# Single-residue changes in a minibinder against a SHOCT domain-containing protein

The target is a SHOCT domain-containing protein from the PVC group of bacteria.

Target sequence: MTLVALNVQAGRLAPIQEFSSPTDLPTLADVEACIIGGAAAITGWGMEKKEPGHMVGTLLVRQFKVVVDIKYDTKKYTISYKDSENLEYDGTQIHASYHRWVQNLRAHIDKKILAKKAGGIAGSTVDSSVQPAATAPAAAPAAETPAQQTVEERLQKLQELFEKGLIDENEYKTRKDAILKEI

Starting binder sequence: MKGVLKEIKKYFDAERIEKAYNNLTEEQYKIAKKKANEALDAYIEGDEKEFEMAIYTLGLDIIFMVEHLNQ

Predicted starting complex, target first:
Amino acid sequence: MTLVALNVQAGRLAPIQEFSSPTDLPTLADVEACIIGGAAAITGWGMEKKEPGHMVGTLLVRQFKVVVDIKYDTKKYTISYKDSENLEYDGTQIHASYHRWVQNLRAHIDKKILAKKAGGIAGSTVDSSVQPAATAPAAAPAAETPAQQTVEERLQKLQELFEKGLIDENEYKTRKDAILKEI
Amino acid sequence: MKGVLKEIKKYFDAERIEKAYNNLTEEQYKIAKKKANEALDAYIEGDEKEFEMAIYTLGLDIIFMVEHLNQ
């Protein structure tokens, strides 16, 4: 009874985090343009200004929803969790995809900020806490596999991938042989 | 990868993702292929939710690697 179900999601969940980057731009309007422009580069994100210094971003991807608060001034901005759907949020942890998607948003905003600074000002020092998000997409934490399907169920799913054209015949045979070896 | 790319195109502008895919370096392609295989593994394990998240994330990663890193 107290079995596998309790452990299924452990490797995919991570403690919820905030993300901050420097802005160092002359006006709030400049910062707002960078946030809006950064989000516009990513399919699925929409931004709504609530008041000066505060935007709410919403990502919609099929069944998944992310809502973030973005608080900003001419020195920095911070992206904070506000709400989500289907990302397994429990009050302290959330599916690691949340962090990956928000970090992608952050990277696009930071690129807009950097471009605006390069077009207008020499001599401004960028805070090194802007990790080049240009560093490789963060490796997902090593996730525990979910509860494993039976061999028959996995072979059925594999055939579905082949029928849908997601894998070709060689990939199908290779994966089928690998699954059967596990018996 | 071509079947997985078709799935990614459900989430992104098809021309944009195709251009990015075609401009992956050899090293970037190996990264994308590994992530694609991880998405397929999730599907085989019956975790359609994980598959969908991984496909969207892979599209984000392909675009980022090419448009941010390759210039």

All structures and binding effects described here are model predictions, and experiments might show something different.

(1) The first variant is E48K, in binder helix 4, where Glu48 has no persistent contact with the target. The change is predicted to weaken binding greatly, and the starting design remains the running best. The variant cannot be placed on the target with confidence, so no contacts can be assigned to Lys48. Charge reversal may be poorly tolerated here, as neighboring acidic binder residues pair with target arginines.

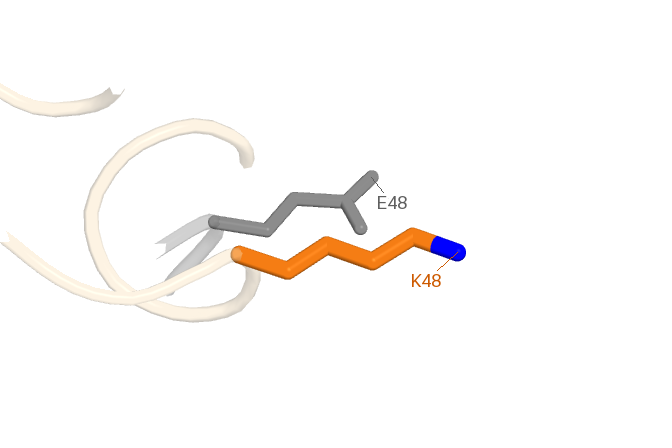
E48K, with the old side chain in gray and the new one in orange; target residues, blue in these close-ups, are too distant to be drawn here. Dashes in these pictures mark polar contacts in a single prediction; a bond that most other predictions lack is treated as absent in the text.

(2) M1W replaces the binder's N-terminal Met1, which only grazes target Glu171. The result is a large predicted loss, and the change is dropped. Trp1 brushes target Leu166, and binder Gly3 gains a backbone hydrogen bond with target Gly165. However, binder Leu40, Glu45 and Met53 lose their packing against target Arg175, Arg154 and Ser97, respectively. The bulky indole may disturb the wider interface while burying little surface itself.

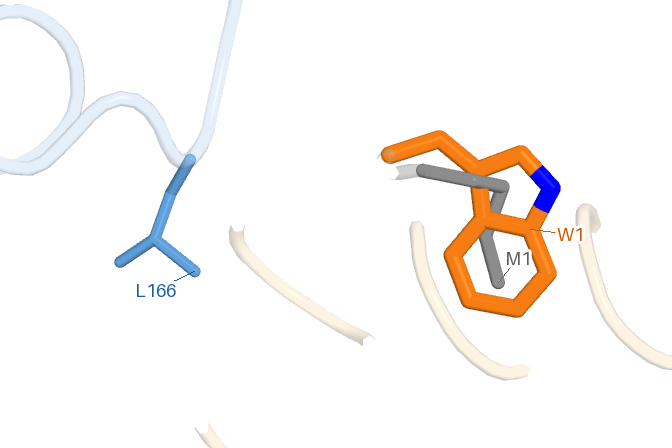
M1W, shown with target Leu166.

(3) In binder helix 3, E45D shortens Glu45, which lies against target Arg154 and forms a salt bridge with it. This variant is a poorer predicted binder and is set aside. Asp45 instead touches target Thr145 and makes a backbone hydrogen bond with target Gln149, while binder Met53 loses contact with target Ser97. Aspartate keeps the charge but, being one methylene shorter, probably lacks the reach to engage Arg154.

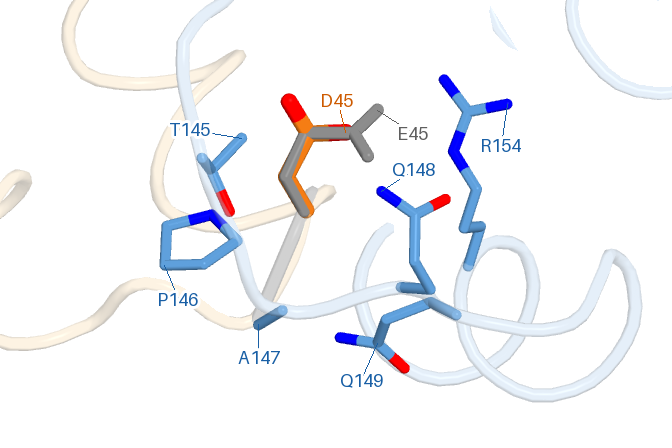
E45D, shown with target Arg154 and the stretch from Thr145 to Gln149.

(4) L60F puts an aromatic ring in binder helix 4, where Leu60 rests against target Trp101 and Asn104. It is computed to be strongly unfavorable, so the running best stands. Phe60 keeps both contacts and also reaches target Ile42, but binder Phe12 comes away from target Thr43. The ring may be too large for this site, crowding the target loop that carries Ile42 and Thr43.

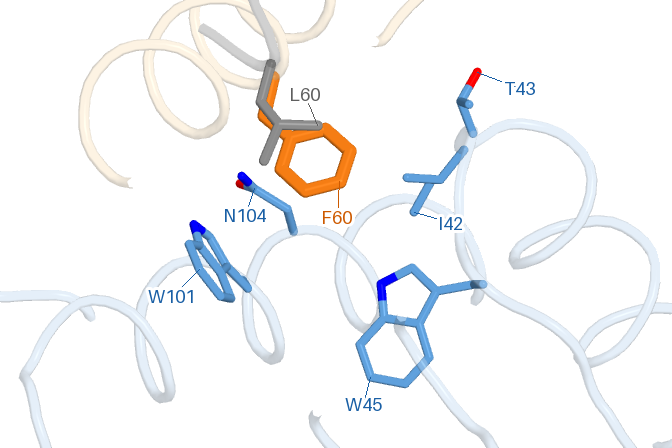
L60F, shown with target Ile42, Thr43, Trp45, Trp101 and Asn104.

(5) Thr57, in binder helix 4, contacts target Arg100 and hydrogen-bonds to target Trp101; T57D makes it acidic. The change is predicted to diminish binding and is not kept. Asp57 preserves both interactions and adds a salt bridge with Arg100, and binder Phe64 picks up target Gln131. Against this, binder Met53, Leu60 and His68 lose packing with target Ser97, Trp101 and His108, respectively. The added ion pair apparently does not compensate for a looser fit along the helix.

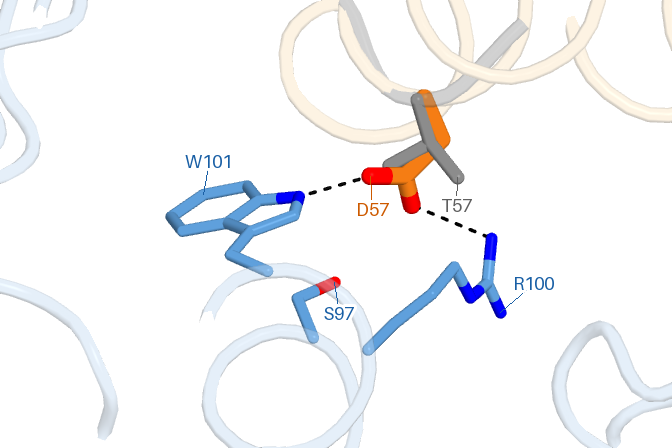
T57D, shown with target Ser97, Arg100 and Trp101.

(6) Y43L alters binder helix 3, where Tyr43 lies across target Lys157, Glu160 and Leu161 and hydrogen-bonds to Glu160. Predicted binding is essentially unchanged, and tyrosine stays. Leu43 contacts only Leu161. Nearby, binder Ile44 gains contact with target Arg175, while binder Leu40 loses both Leu161 and Arg175. The hydrogen bond thus seems dispensable when a sufficiently long hydrophobic side chain covers Leu161.

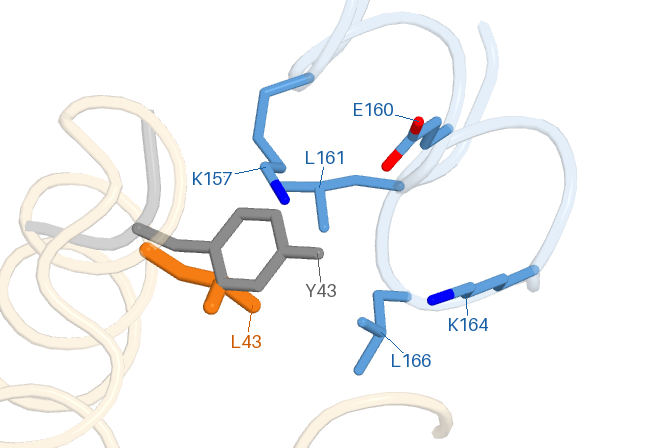
Y43L, shown with target Lys157, Glu160, Leu161, Lys164 and Leu166.

(7) D47E lengthens Asp47, which sits in the loop between binder helices 3 and 4 and forms a salt bridge with target Arg12. The variant is a much poorer predicted binder and is discarded. The binder adopts a different pose, with Glu47 pairing with target Arg100 instead. Charge alone is evidently insufficient: the shorter aspartate may suit the geometry of both the loop and the Arg12 interaction.

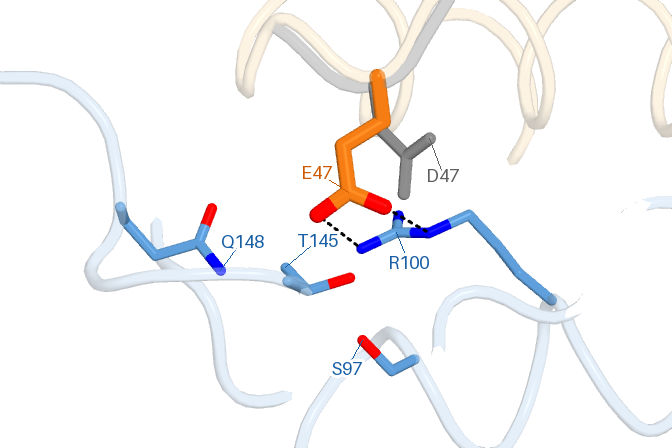
D47E, with the old binder overlaid on the new pose and target Ser97, Arg100, Thr145 and Gln148 drawn.

(8) Y43V places valine at binder Tyr43, the residue that spans target Lys157, Glu160 and Leu161. A large predicted loss follows, leaving the running best as it is. Val43 still touches Leu161, but the binder shifts, and its Lys49, Met53 and His68 lose packing with target Phe64, Ser97 and His108, respectively. Since leucine is tolerated with the same target partner, valine's shorter reach or its β-branching, which suits helices less well, may be responsible.

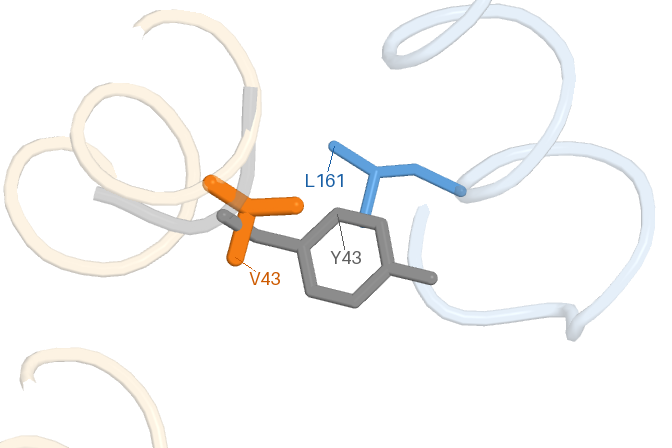
Y43V, with the old binder overlaid on the new pose and target Leu161 drawn.

(9) E52A truncates Glu52 in binder helix 4, which forms a salt bridge with target Arg62, hydrogen-bonds to target Gln63 and leans on target Phe64. It is predicted to weaken binding sharply, and glutamate is retained. The binder settles in another pose, where Ala52 meets target Pro137. A methyl group cannot replace the polar interactions, which likely help to position the binder.

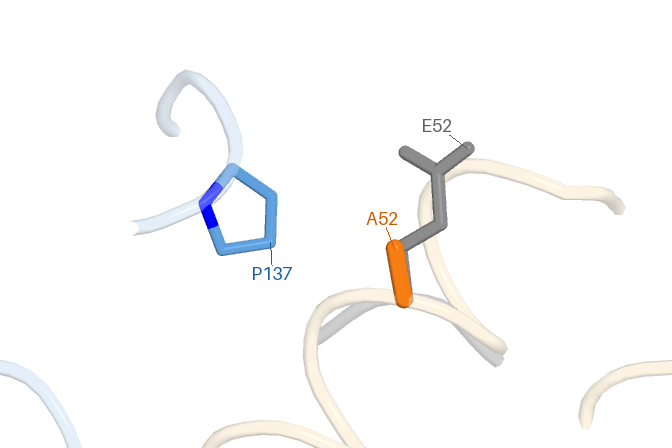
E52A, with the old binder overlaid on the new pose and target Pro137 drawn.

(10) Near the end of binder helix 4, H68Y replaces His68, which sits against target His108 and Lys111. The change is predicted to strengthen binding, and this variant becomes the running best. Tyr68 packs against Lys111, and binder Lys49 gains contact with target Gln63. The larger ring may offer a better surface for the aliphatic part of the lysine, although the contacts alone do not clearly explain the improvement.

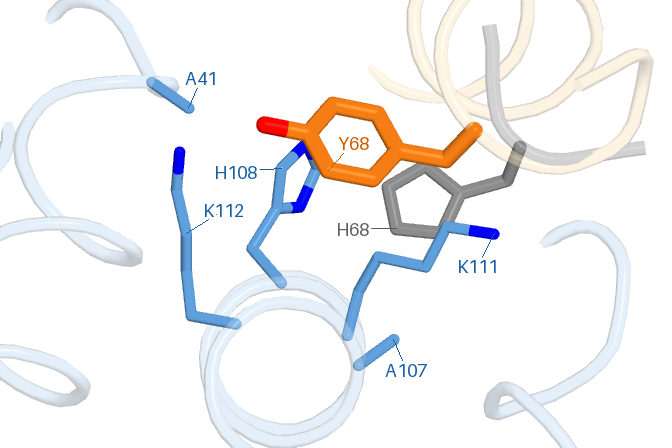
H68Y, shown with target Ala41, Ala107, His108, Lys111 and Lys112.

(11) With Tyr68 carried forward, A54E adds a charge in binder helix 4 at Ala54, which has no lasting target contact. The computed effect on binding is neutral, and the change is not adopted. Glu54 makes only glancing contact with target Arg100. The position appears to accommodate a longer side chain without placing it well for a salt bridge.

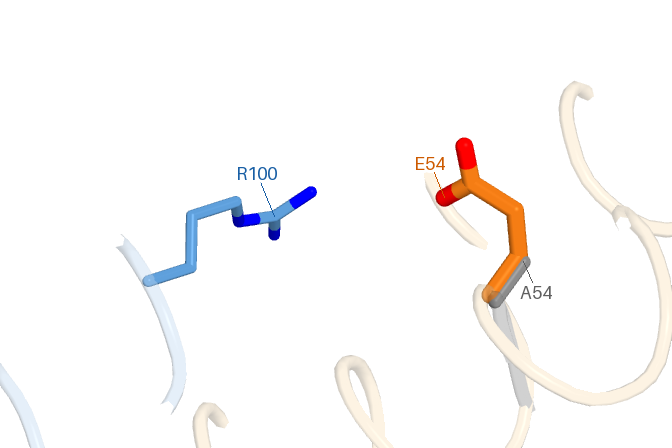
A54E, shown with target Arg100.

(12) L60Y substitutes tyrosine for binder Leu60, which still contacts target Trp101 and Asn104. This is predicted to diminish binding substantially, and the running best is unchanged. Tyr60 touches target Ile42 and loses both original partners. As with phenylalanine, the ring extends toward the Ile42 loop, again suggesting too little room for an aromatic side chain.

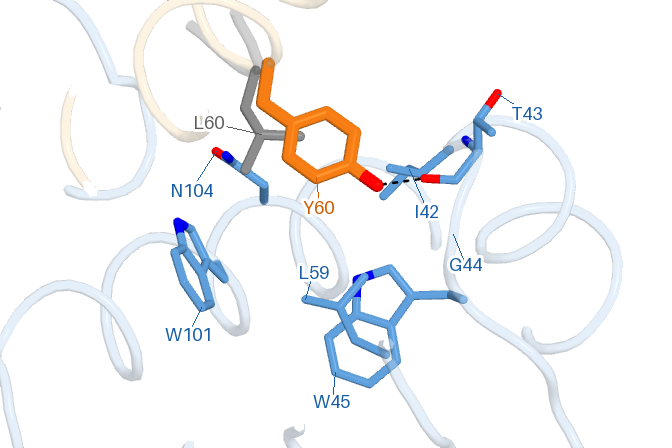
L60Y, shown with target Ile42, Thr43, Gly44, Trp45, Leu59, Trp101 and Asn104.

(13) L60N exchanges the same binder leucine, beside target Trp101 and Asn104, for a polar amide. The variant is a better predicted binder and takes over as the running best, carrying H68Y/L60N. Asn60 rests against Asn104 alone, with no hydrogen bond evident. Taken with the aromatic variants, this suggests that compact size matters more here than hydrophobic contact, and an amide may be a better neighbor for the polar Asn104.

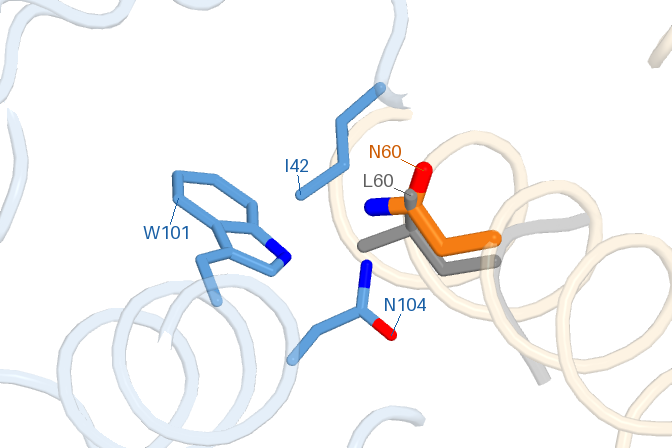
L60N, shown with target Ile42, Trp101 and Asn104.

(14) In binder helix 1, V4L enlarges Val4, which has only marginal contact with target Leu166. No appreciable change in binding is predicted, so valine remains. Leu4 is just as loosely associated with Leu166, while binder Glu45 gains a hydrogen bond to the backbone of target Gln149. The position is probably too peripheral for an extra methylene to matter.

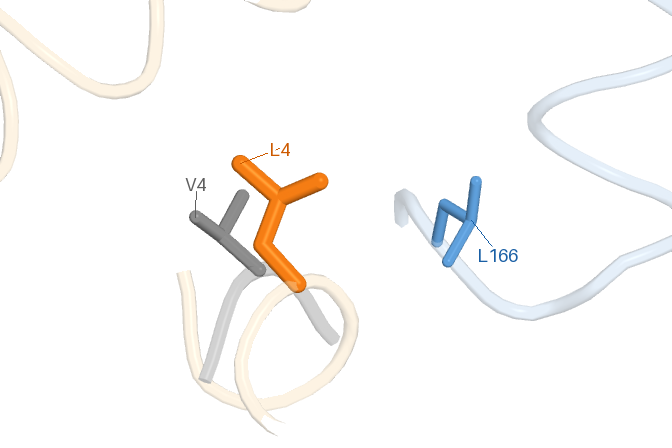
V4L, shown with target Leu166.

(15) E52A is now made in the H68Y/L60N background, where binder Glu52 hydrogen-bonds to target Gln63 and contacts target Phe64, without the salt bridge to target Arg62. The change is computed to be unfavorable and is not retained. Ala52 lies against Arg62 and Phe64, and binder Tyr11 gains a hydrogen bond to Arg62, but the bond to Gln63 is gone. Alanine gives a predicted loss in both backgrounds, consistent with a role for that bond or for glutamate's greater reach.

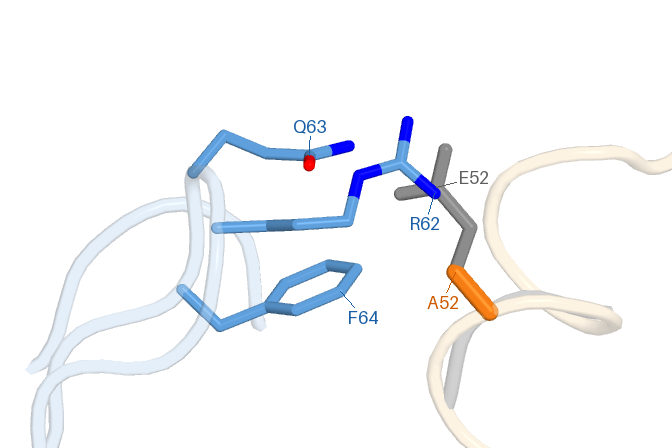
E52A, shown with target Arg62, Gln63 and Phe64.

The best design overall carries H68Y/L60N. It is a better predicted binder than the starting design, and its interface is modelled with confidence.

Final binder sequence: MKGVLKEIKKYFDAERIEKAYNNLTEEQYKIAKKKANEALDAYIEGDEKEFEMAIYTLGNDIIFMVEYLNQ

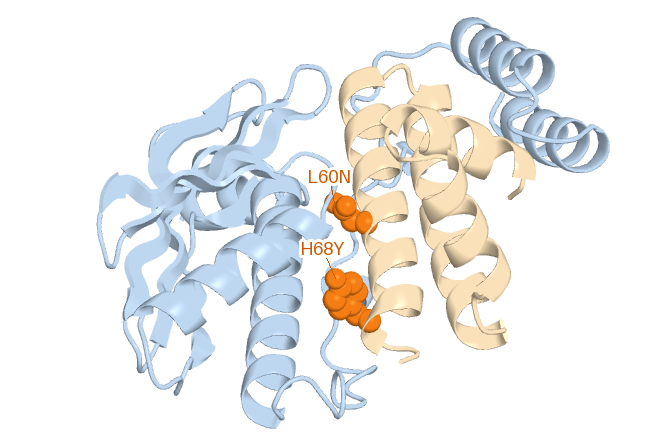
The final complex, with the target in pale blue, the binder in pale orange and the side chains that differ from the start as orange spheres.

The predictions favor a binder that engages this target mainly through helices 3 and 4. On helix 3, binder Leu40, Tyr43 and Ile44 cover the hydrophobic patch around target Leu161, with either tyrosine or leucine serving at position 43. On helix 4, binder Met53, Tyr56 and Thr57 gather around target Trp101. Further along, the predictions prefer a compact asparagine at position 60, beside target Asn104, and tyrosine at 68, which in the final model lies against target Ala41, His108 and Lys111.

Acidic binder residues complement the target's basic side chains: Asp41 pairs with Arg175, Glu45 with Arg154, Asp47 and Glu50 with Arg12, Asp61 with Arg100 and, in the final model, Glu48 with Lys157. Length appears to matter as well as charge, with glutamate favored at 45 and aspartate at 47. Glutamate is also favored at 52, next to target Gln63 and Phe64.

The predictions argue against aromatic rings at binder position 60, tryptophan at 1, valine at 43, lysine at 48, alanine at 52 and aspartate at 57. They favor preserving the fit along both helices over adding a local contact at its expense.